# Shaping a helical minibinder against ribosomal protein L7Ae

A lone histidine sits amid this binding site, with methionine, isoleucine and leucine side chains beside it and glutamates around the margins. The surface belongs to the target, 50S ribosomal protein L7Ae from Candidatus Woesearchaeota.

Target sequence: MVGKEISKEMVDKVLEAIEIAKTTGKIKKGTNETTKAVERGTAKLVAVAKDASPPEIVMHIPLLSEEKGILCVEIPSKEALGASAGIDVPTASVAIVQEGEAKKLIKEIVEKNKPAKKEEAQKEEAQKEEKKTE

Starting design, a 90-residue minibinder: SEEERRRVRKLRREIAMYRRYVEYWKRNGRDEELRYSAFLGLRVLYRMARKLSKKYKREFTRQLKELFRRLGLDEEYEELREEVDAAERQ

The two are predicted to dock like this:
Amino acid sequence: MVGKEISKEMVDKVLEAIEIAKTTGKIKKGTNETTKAVERGTAKLVAVAKDASPPEIVMHIPLLSEEKGILCVEIPSKEALGASAGIDVPTASVAIVQEGEAKKLIKEIVEKNKPAKKEEAQKEEAQKEEKKTE
Amino acid sequence: SEEERRRVRKLRREIAMYRRYVEYWKRNGRDEELRYSAFLGLRVLYRMARKLSKKYKREFTRQLKELFRRLGLDEEYEELREEVDAAERQ
């Protein structure tokens, strides 16, 4: 089971982004809702718990996210992930669907941790867009 | 190629994990939501396998077909195979 491993500093930024999006935007909590957000392409950032128990319940999320070009990151603790989402219980996954005031923070996280496939596609499209508009 | 070897290692790891998932699913009453989640993951792996060279493509599509079968997803497998076949003809 593999979301993208990220630094401790980035983990903290992801948790902060979730907290901000919870209050100023919109998040989805739990595996079913996160899965739907990824399938529909509405997720802006996805986080999965490295210690999901059992790990089988979130195995599809990183795979589906990669196919959809959505960054999926690992958070070490389902307790920390749940706390960032504003619930008293651990949660195995969270999706940010509306950034709210976390938009710049989420953009920074995504740009610094892009999936290889999405990074290549975004680079090519950005170059094409600049060329067309100039 | 190095990129293909990386995808092969990933496929082997993920397929092994999905074999465990089938056993977990059976122990959990063959829950429909768990089965659907497996279908989503296996579909990604199938598309990944279809992009490999002929030797690896044959190896992994055979293994993935068996996983679809064990989950009771034979029709979904055939529909997926036909969808990918059609896409490759473009």

Every structure here is predicted, and every outcome comes from scoring those models rather than from measurement.

The binder meets the target with two helices. On helix 1, K10 forms a salt bridge with target E66, E14 lies against target L63, M17 and Y18 cover target M59, and Y21 and Y24 reach target E56. On helix 2, S37 meets the histidine, target H60, while V44 and L45 rest on target L63 and R47 pairs with target E67.

All mutations are in the binder. Each variant is made from the best design so far, called the reference, and replaces it only by coming out ahead.

## Around target M59 and the glutamates

M17W, on helix 1, comes out behind the starting design in the prediction. Both the methionine and the tryptophan lie against target M59, so the larger side chain finds no new partner. A flexible chain may fit this spot more easily than a rigid indole.

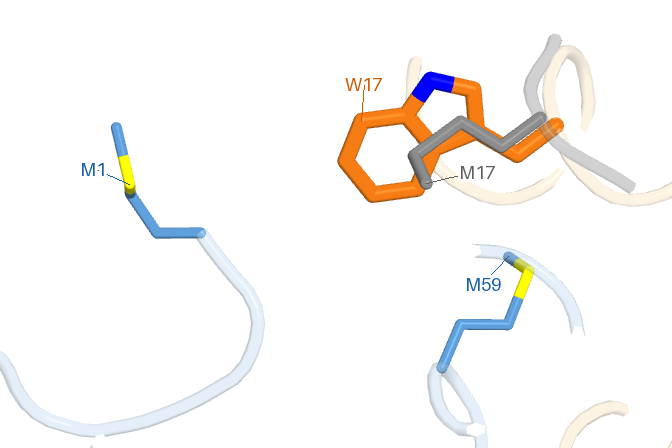
Binder mutation M17W near target M1 and M59, with the old side chain in gray, the new one in orange and target residues in blue. The close-ups each come from a single predicted structure, whose polar contacts are dashed; the text counts only contacts that most of the models share.

At the next position, Y18N falls far behind in the prediction. Asparagine still touches target M59, and binder R20 gains a salt bridge with target E56. A small polar amide is probably a poor substitute for an aromatic ring against methionine, and the new ion pair does not make up the difference.

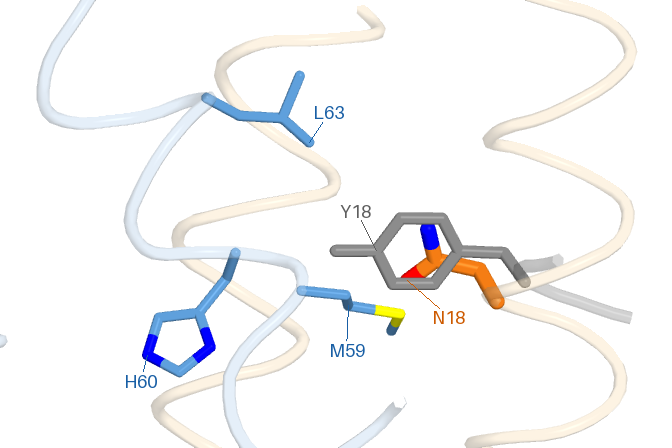
Binder mutation Y18N beside target M59, H60 and L63.

The prediction places R47W, on helix 2, behind the reference. Arginine pairs with target E67, whereas the uncharged tryptophan makes no lasting contact with the target. Losing that pair is the likely cost, even though binder R20 again forms a bridge to target E56.

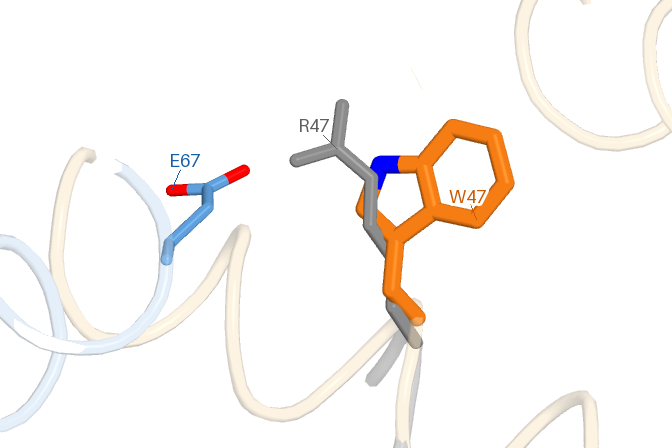
Binder mutation R47W with target E67.

R20N, on helix 1, comes out about level in the prediction. The arginine only grazes target E56, and the asparagine has no consistent partner, so little appears to be at stake here. The starting design remains the reference.

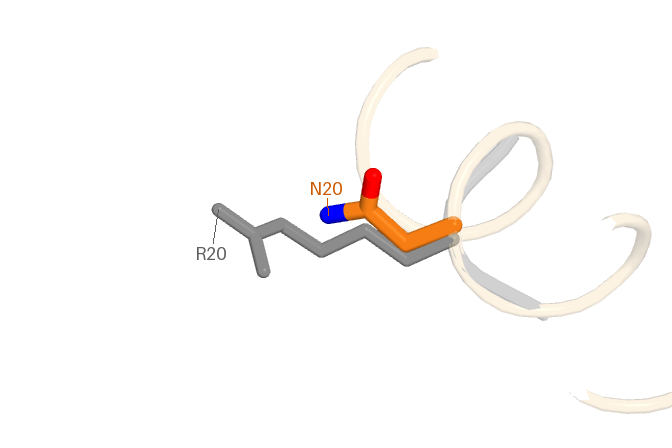
Binder mutation R20N, with the old binder superposed on the new pose.

With Y18I, the design lands far behind in the prediction. Where tyrosine rests on target M59, the isoleucine variant cannot be placed reliably on the target, leaving no new contacts to interpret. The result suggests that hydrophobicity alone is not enough at position 18.

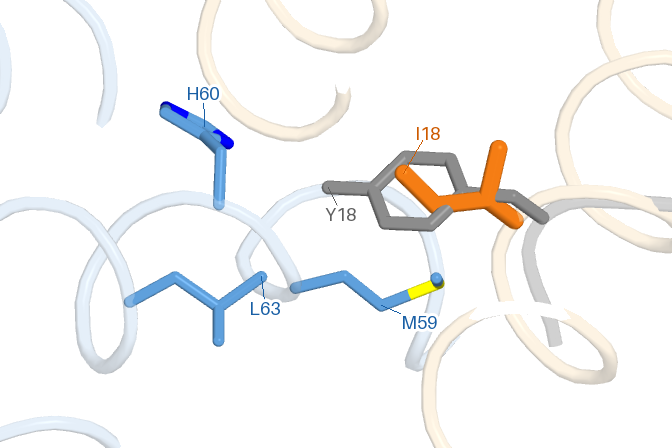
Binder mutation Y18I, superposed on the earlier pose, with target M59, H60 and L63.

Y18M also comes out far behind in the prediction, again without a dependable binding pose. Methionine is flexible and unbranched, so the branching of isoleucine cannot be the whole explanation. What these replacements have in common is the loss of tyrosine's broad ring and hydroxyl near target M59.

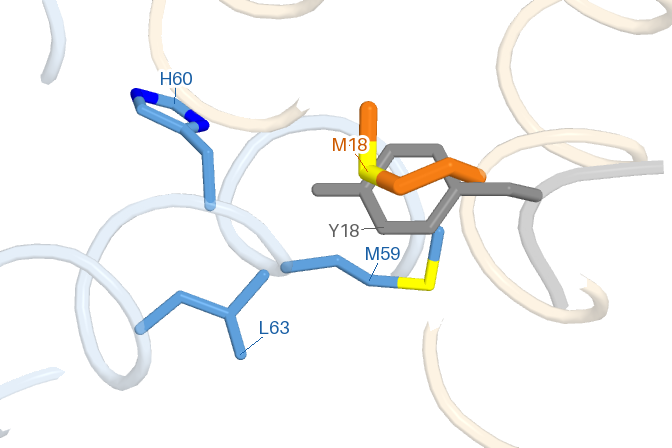
Binder mutation Y18M near target M59, H60 and L63.

Y24N, farther along helix 1, comes out ahead in the prediction and becomes the reference. The tyrosine lies across target P54, E56 and I57, while the asparagine only brushes E56. Helix 2 now engages this patch: binder L34 settles against target P54 and E56, and binder S37 exchanges its contact with target H60 for a hydrogen bond to the backbone of target I57. The bulky ring may have been holding helix 2 away, which would make its own contacts a misleading guide to its value.

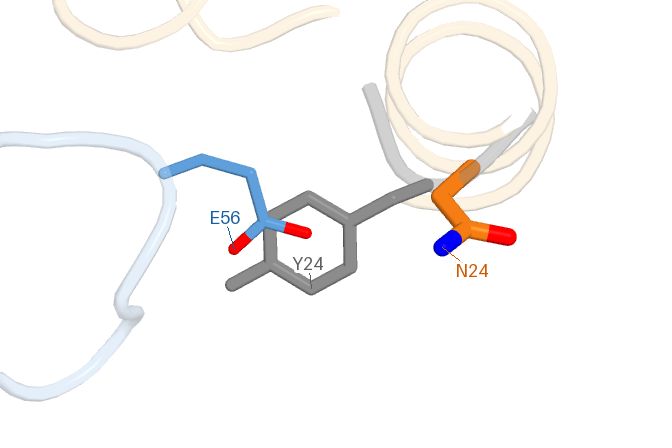
Binder mutation Y24N beside target E56, with the old binder superposed on the new pose.

## Target L63 and its acidic neighbors

G41Y, on helix 2, trails far behind the Y24N reference in the prediction. Glycine only skims target H60 and L63, whereas tyrosine presses against both and against target M59, and the binder shifts. Binder W25, R43 and M48 gain contacts with target E56, E39 and L63, respectively, but binder Y18, Y21 and L34 lose theirs with target L63, E56 and I57. Glycine probably allows a close approach that a large ring prevents.

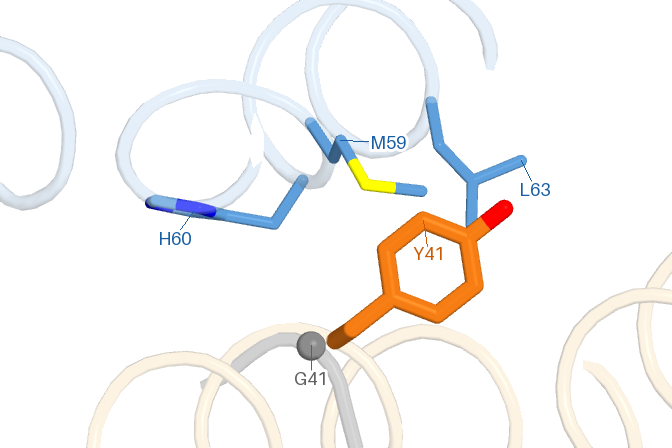
Binder mutation G41Y facing target M59, H60 and L63.

The prediction puts Y18L far behind. In the current reference, the tyrosine spans target M59 and L63, but leucine reaches only M59. The binder also moves, taking its L34 off target E56 and costing its S37 both the hydrogen bond and the packing with target I57. Together with the asparagine, isoleucine and methionine variants, this suggests that Y18 helps set the position of the whole binder.

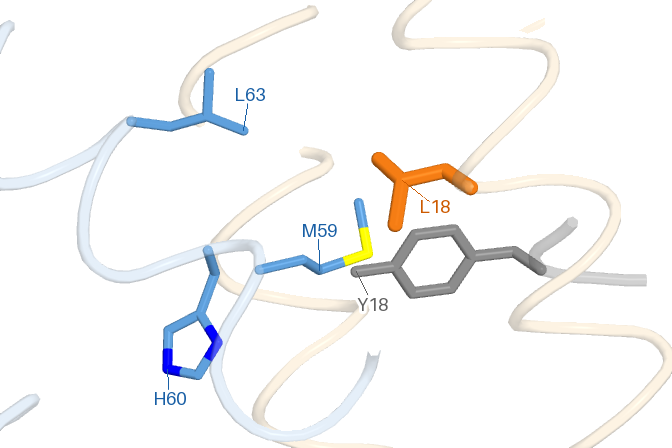
Binder mutation Y18L with target M59, H60 and L63.

L45F, on helix 2, comes out far behind in the prediction. Leucine sits against target L63, a natural match of aliphatic side chains, while the phenylalanine variant yields no trustworthy placement. The ring may be too large for the space, although there are no reliable contacts to confirm this.

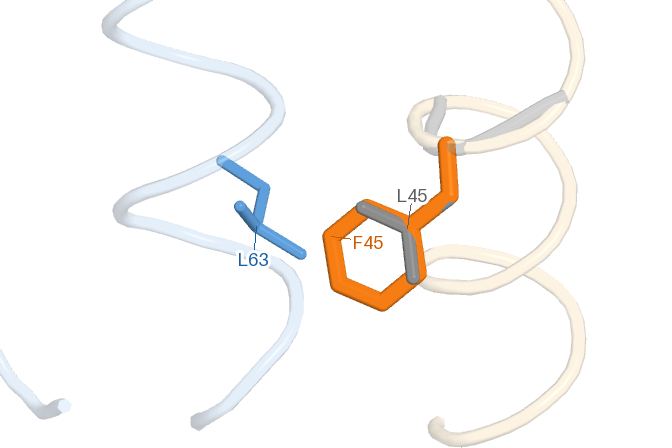
Binder mutation L45F, superposed on the earlier pose, beside target L63.

On helix 1, K10Y leaves the design far behind in the prediction. Lysine forms a salt bridge with target E66, and with tyrosine the binding pose becomes uncertain. A positive charge opposite this glutamate plausibly helps hold the helix in register.

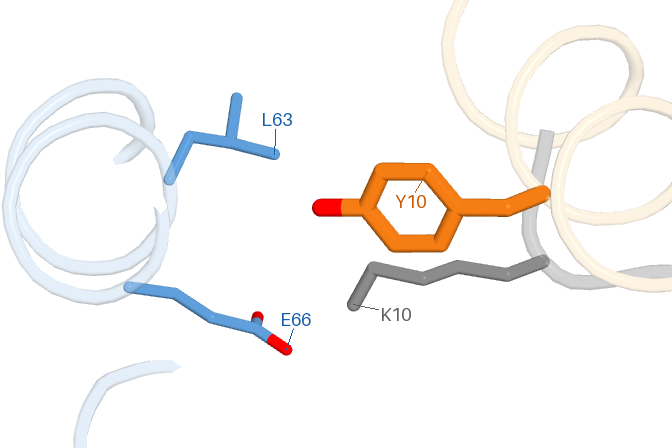
Binder mutation K10Y near target L63 and E66.

L45W likewise ends up far behind in the prediction. As with phenylalanine, the leucine contact with target L63 gives way to a complex that cannot be modelled with confidence. Both results point to a position with little room for aromatic bulk.

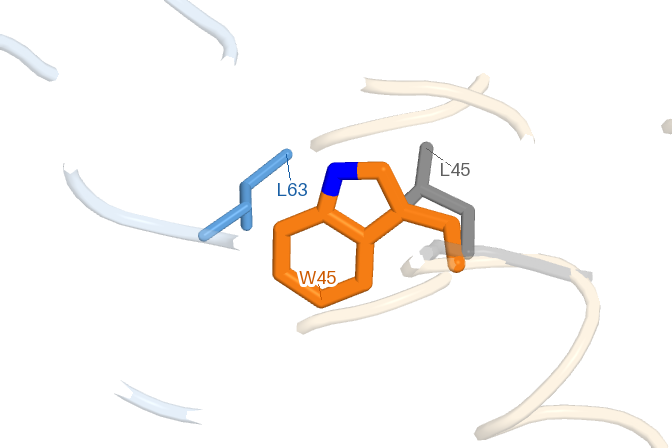
Binder mutation L45W, superposed on the earlier pose, with target L63.

R47K comes out far behind in the prediction. In this reference, arginine both lies along target E67 and forms a salt bridge with it, and lysine keeps only the bridge. The longer reach and flat guanidinium group of arginine may matter, but so modest a change in contacts does not fully explain so large a drop. The reference still carries Y24N alone.

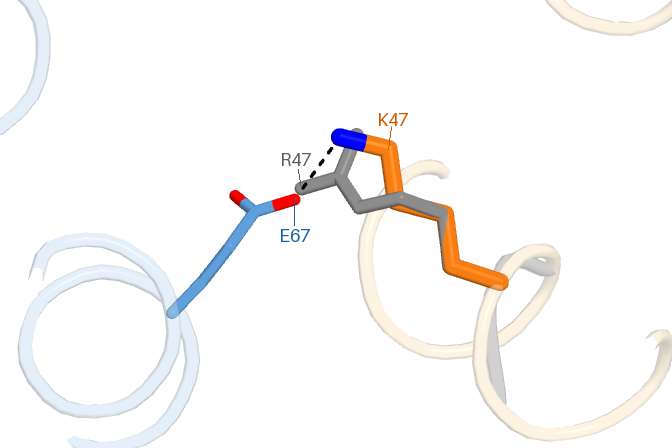
Binder mutation R47K beside target E67, with the old binder superposed on the new pose.

## Target H60 and the margins of the site

S37Y, on helix 2, moves ahead in the prediction and joins Y24N in the reference. Serine touches target I57 and hydrogen-bonds to its backbone, whereas tyrosine lies against target T31 and H60. Elsewhere, binder R43 gains a salt bridge with target E39, and binder L34 leaves target P54. An aromatic ring offers a broad surface to a histidine, and spanning from there to the threonine probably outweighs the contacts given up.

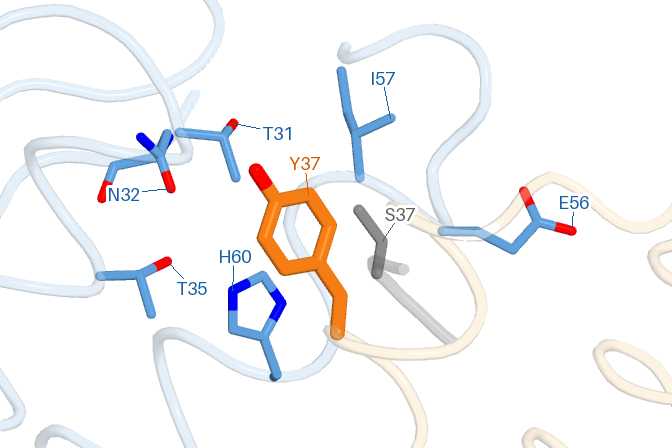
Binder mutation S37Y among target T31, N32, T35, E56, I57 and H60.

K10R is roughly even with this reference in the prediction and is not carried forward. Arginine preserves the salt bridge with target E66, while binder E14 loses its contact with target L63. Set beside K10Y, this suggests that position 10 depends more on positive charge than on exact shape.

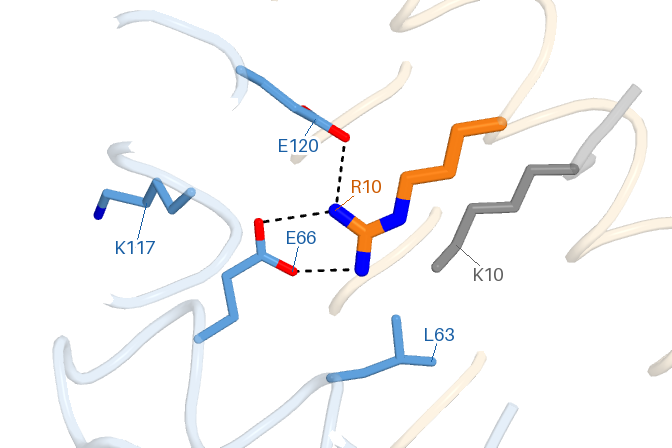
Binder mutation K10R with target L63, E66, K117 and E120.

L40V, a turn along helix 2 from Y37, comes out ahead in the prediction and is added to the reference. Leucine touches target E39, H60 and L64, and valine keeps H60 and L64 while withdrawing from the glutamate. Binder Y21 also gains a hydrogen bond to the backbone of target E56. The shorter side chain may let the helices seat more closely while taking nonpolar bulk away from a charged group.

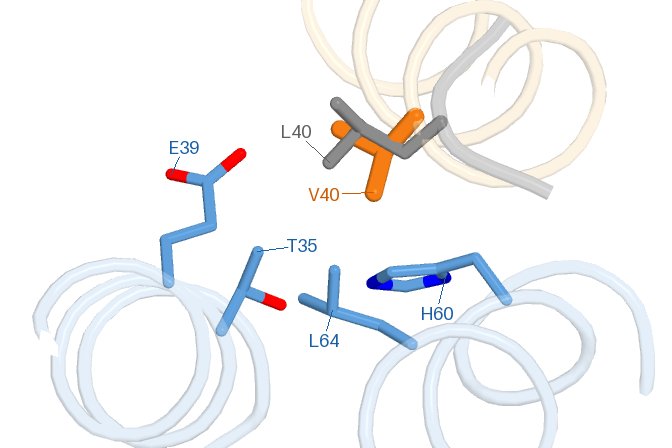
Binder mutation L40V near target T35, E39, H60 and L64.

The prediction is essentially unchanged by R6I, early in helix 1. Neither arginine nor isoleucine keeps a contact with the target, as expected of a position outside the interface. The reference retains R6.

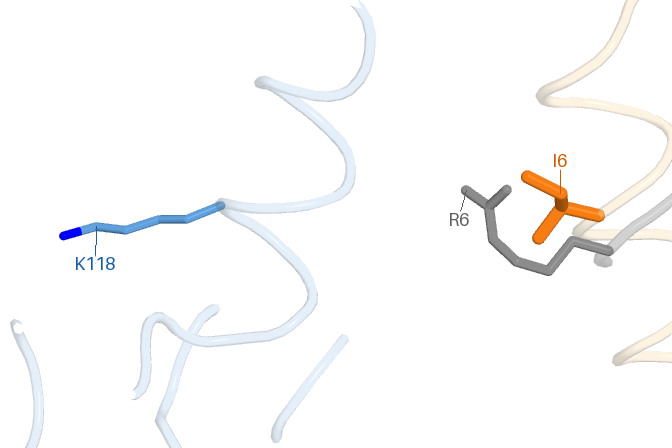
Binder mutation R6I with target K118.

Y21G comes out about level in the prediction, so the reference keeps its tyrosine. That residue lies against target E56 and M59 and hydrogen-bonds to the E56 backbone, whereas glycine scarcely reaches E56. Meanwhile, binder Y18 gains a hydrogen bond to the backbone of target H60, and binder L34 gains contact with target E56. These adjustments may offset the missing ring.

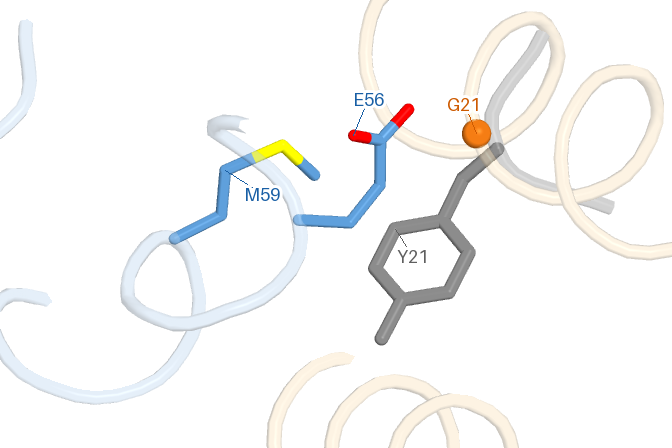
Binder mutation Y21G beside target E56 and M59.

## The interface as a whole

The best design combines Y24N, S37Y and L40V. It comes out far ahead of the starting design in the prediction, with a confidently modelled interface. In this model, binder N24 hydrogen-bonds to target E56, and binder Y37 to the backbone of target N32.

Final sequence: SEEERRRVRKLRREIAMYRRYVENWKRNGRDEELRYYAFVGLRVLYRMARKLSKKYKREFTRQLKELFRRLGLDEEYEELREEVDAAERQ

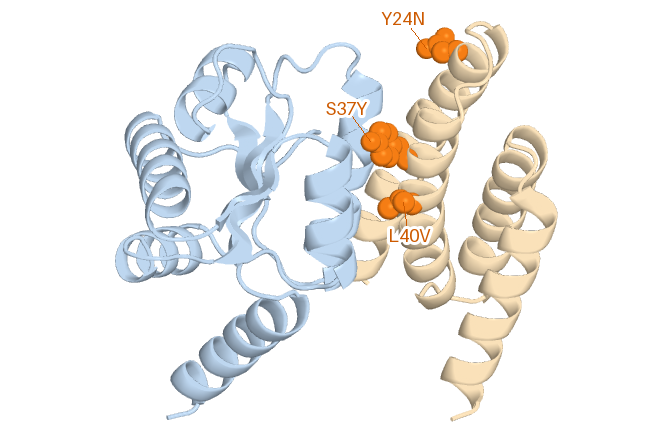
The whole final complex, with the target in pale blue, the binder in pale orange and the side chains changed by Y24N, S37Y and L40V as orange spheres.

Against this target, the predictions favor a closely fitted nonpolar center. Binder Y18 covers target M59 and L63, and none of the replacements tried comes close to it. A tyrosine at binder position 37 suits target T31 and H60, while compact aliphatic side chains, binder V40, V44 and L45, cover the patch formed by target H60, L63 and L64. Of these, V44 is supported only by its contacts, since it is never varied.

Around that center, the predictions favor positive or polar partners for the target's glutamates: lysine or arginine at binder position 10 for E66, arginine in particular at 47 for E67, and asparagine over tyrosine at 24 near E56. Binder Y36 and R43, also untested, engage target E39. Binder positions 6, 20 and 21 tolerate the mutations tried.

The changes to avoid, according to the predictions, are replacing binder Y18, removing the charges opposite target E66 and E67, and putting aromatic bulk at binder positions 17, 41 or 45. Size is best judged position by position, with a larger side chain favored at 37 and smaller ones at 24 and 40.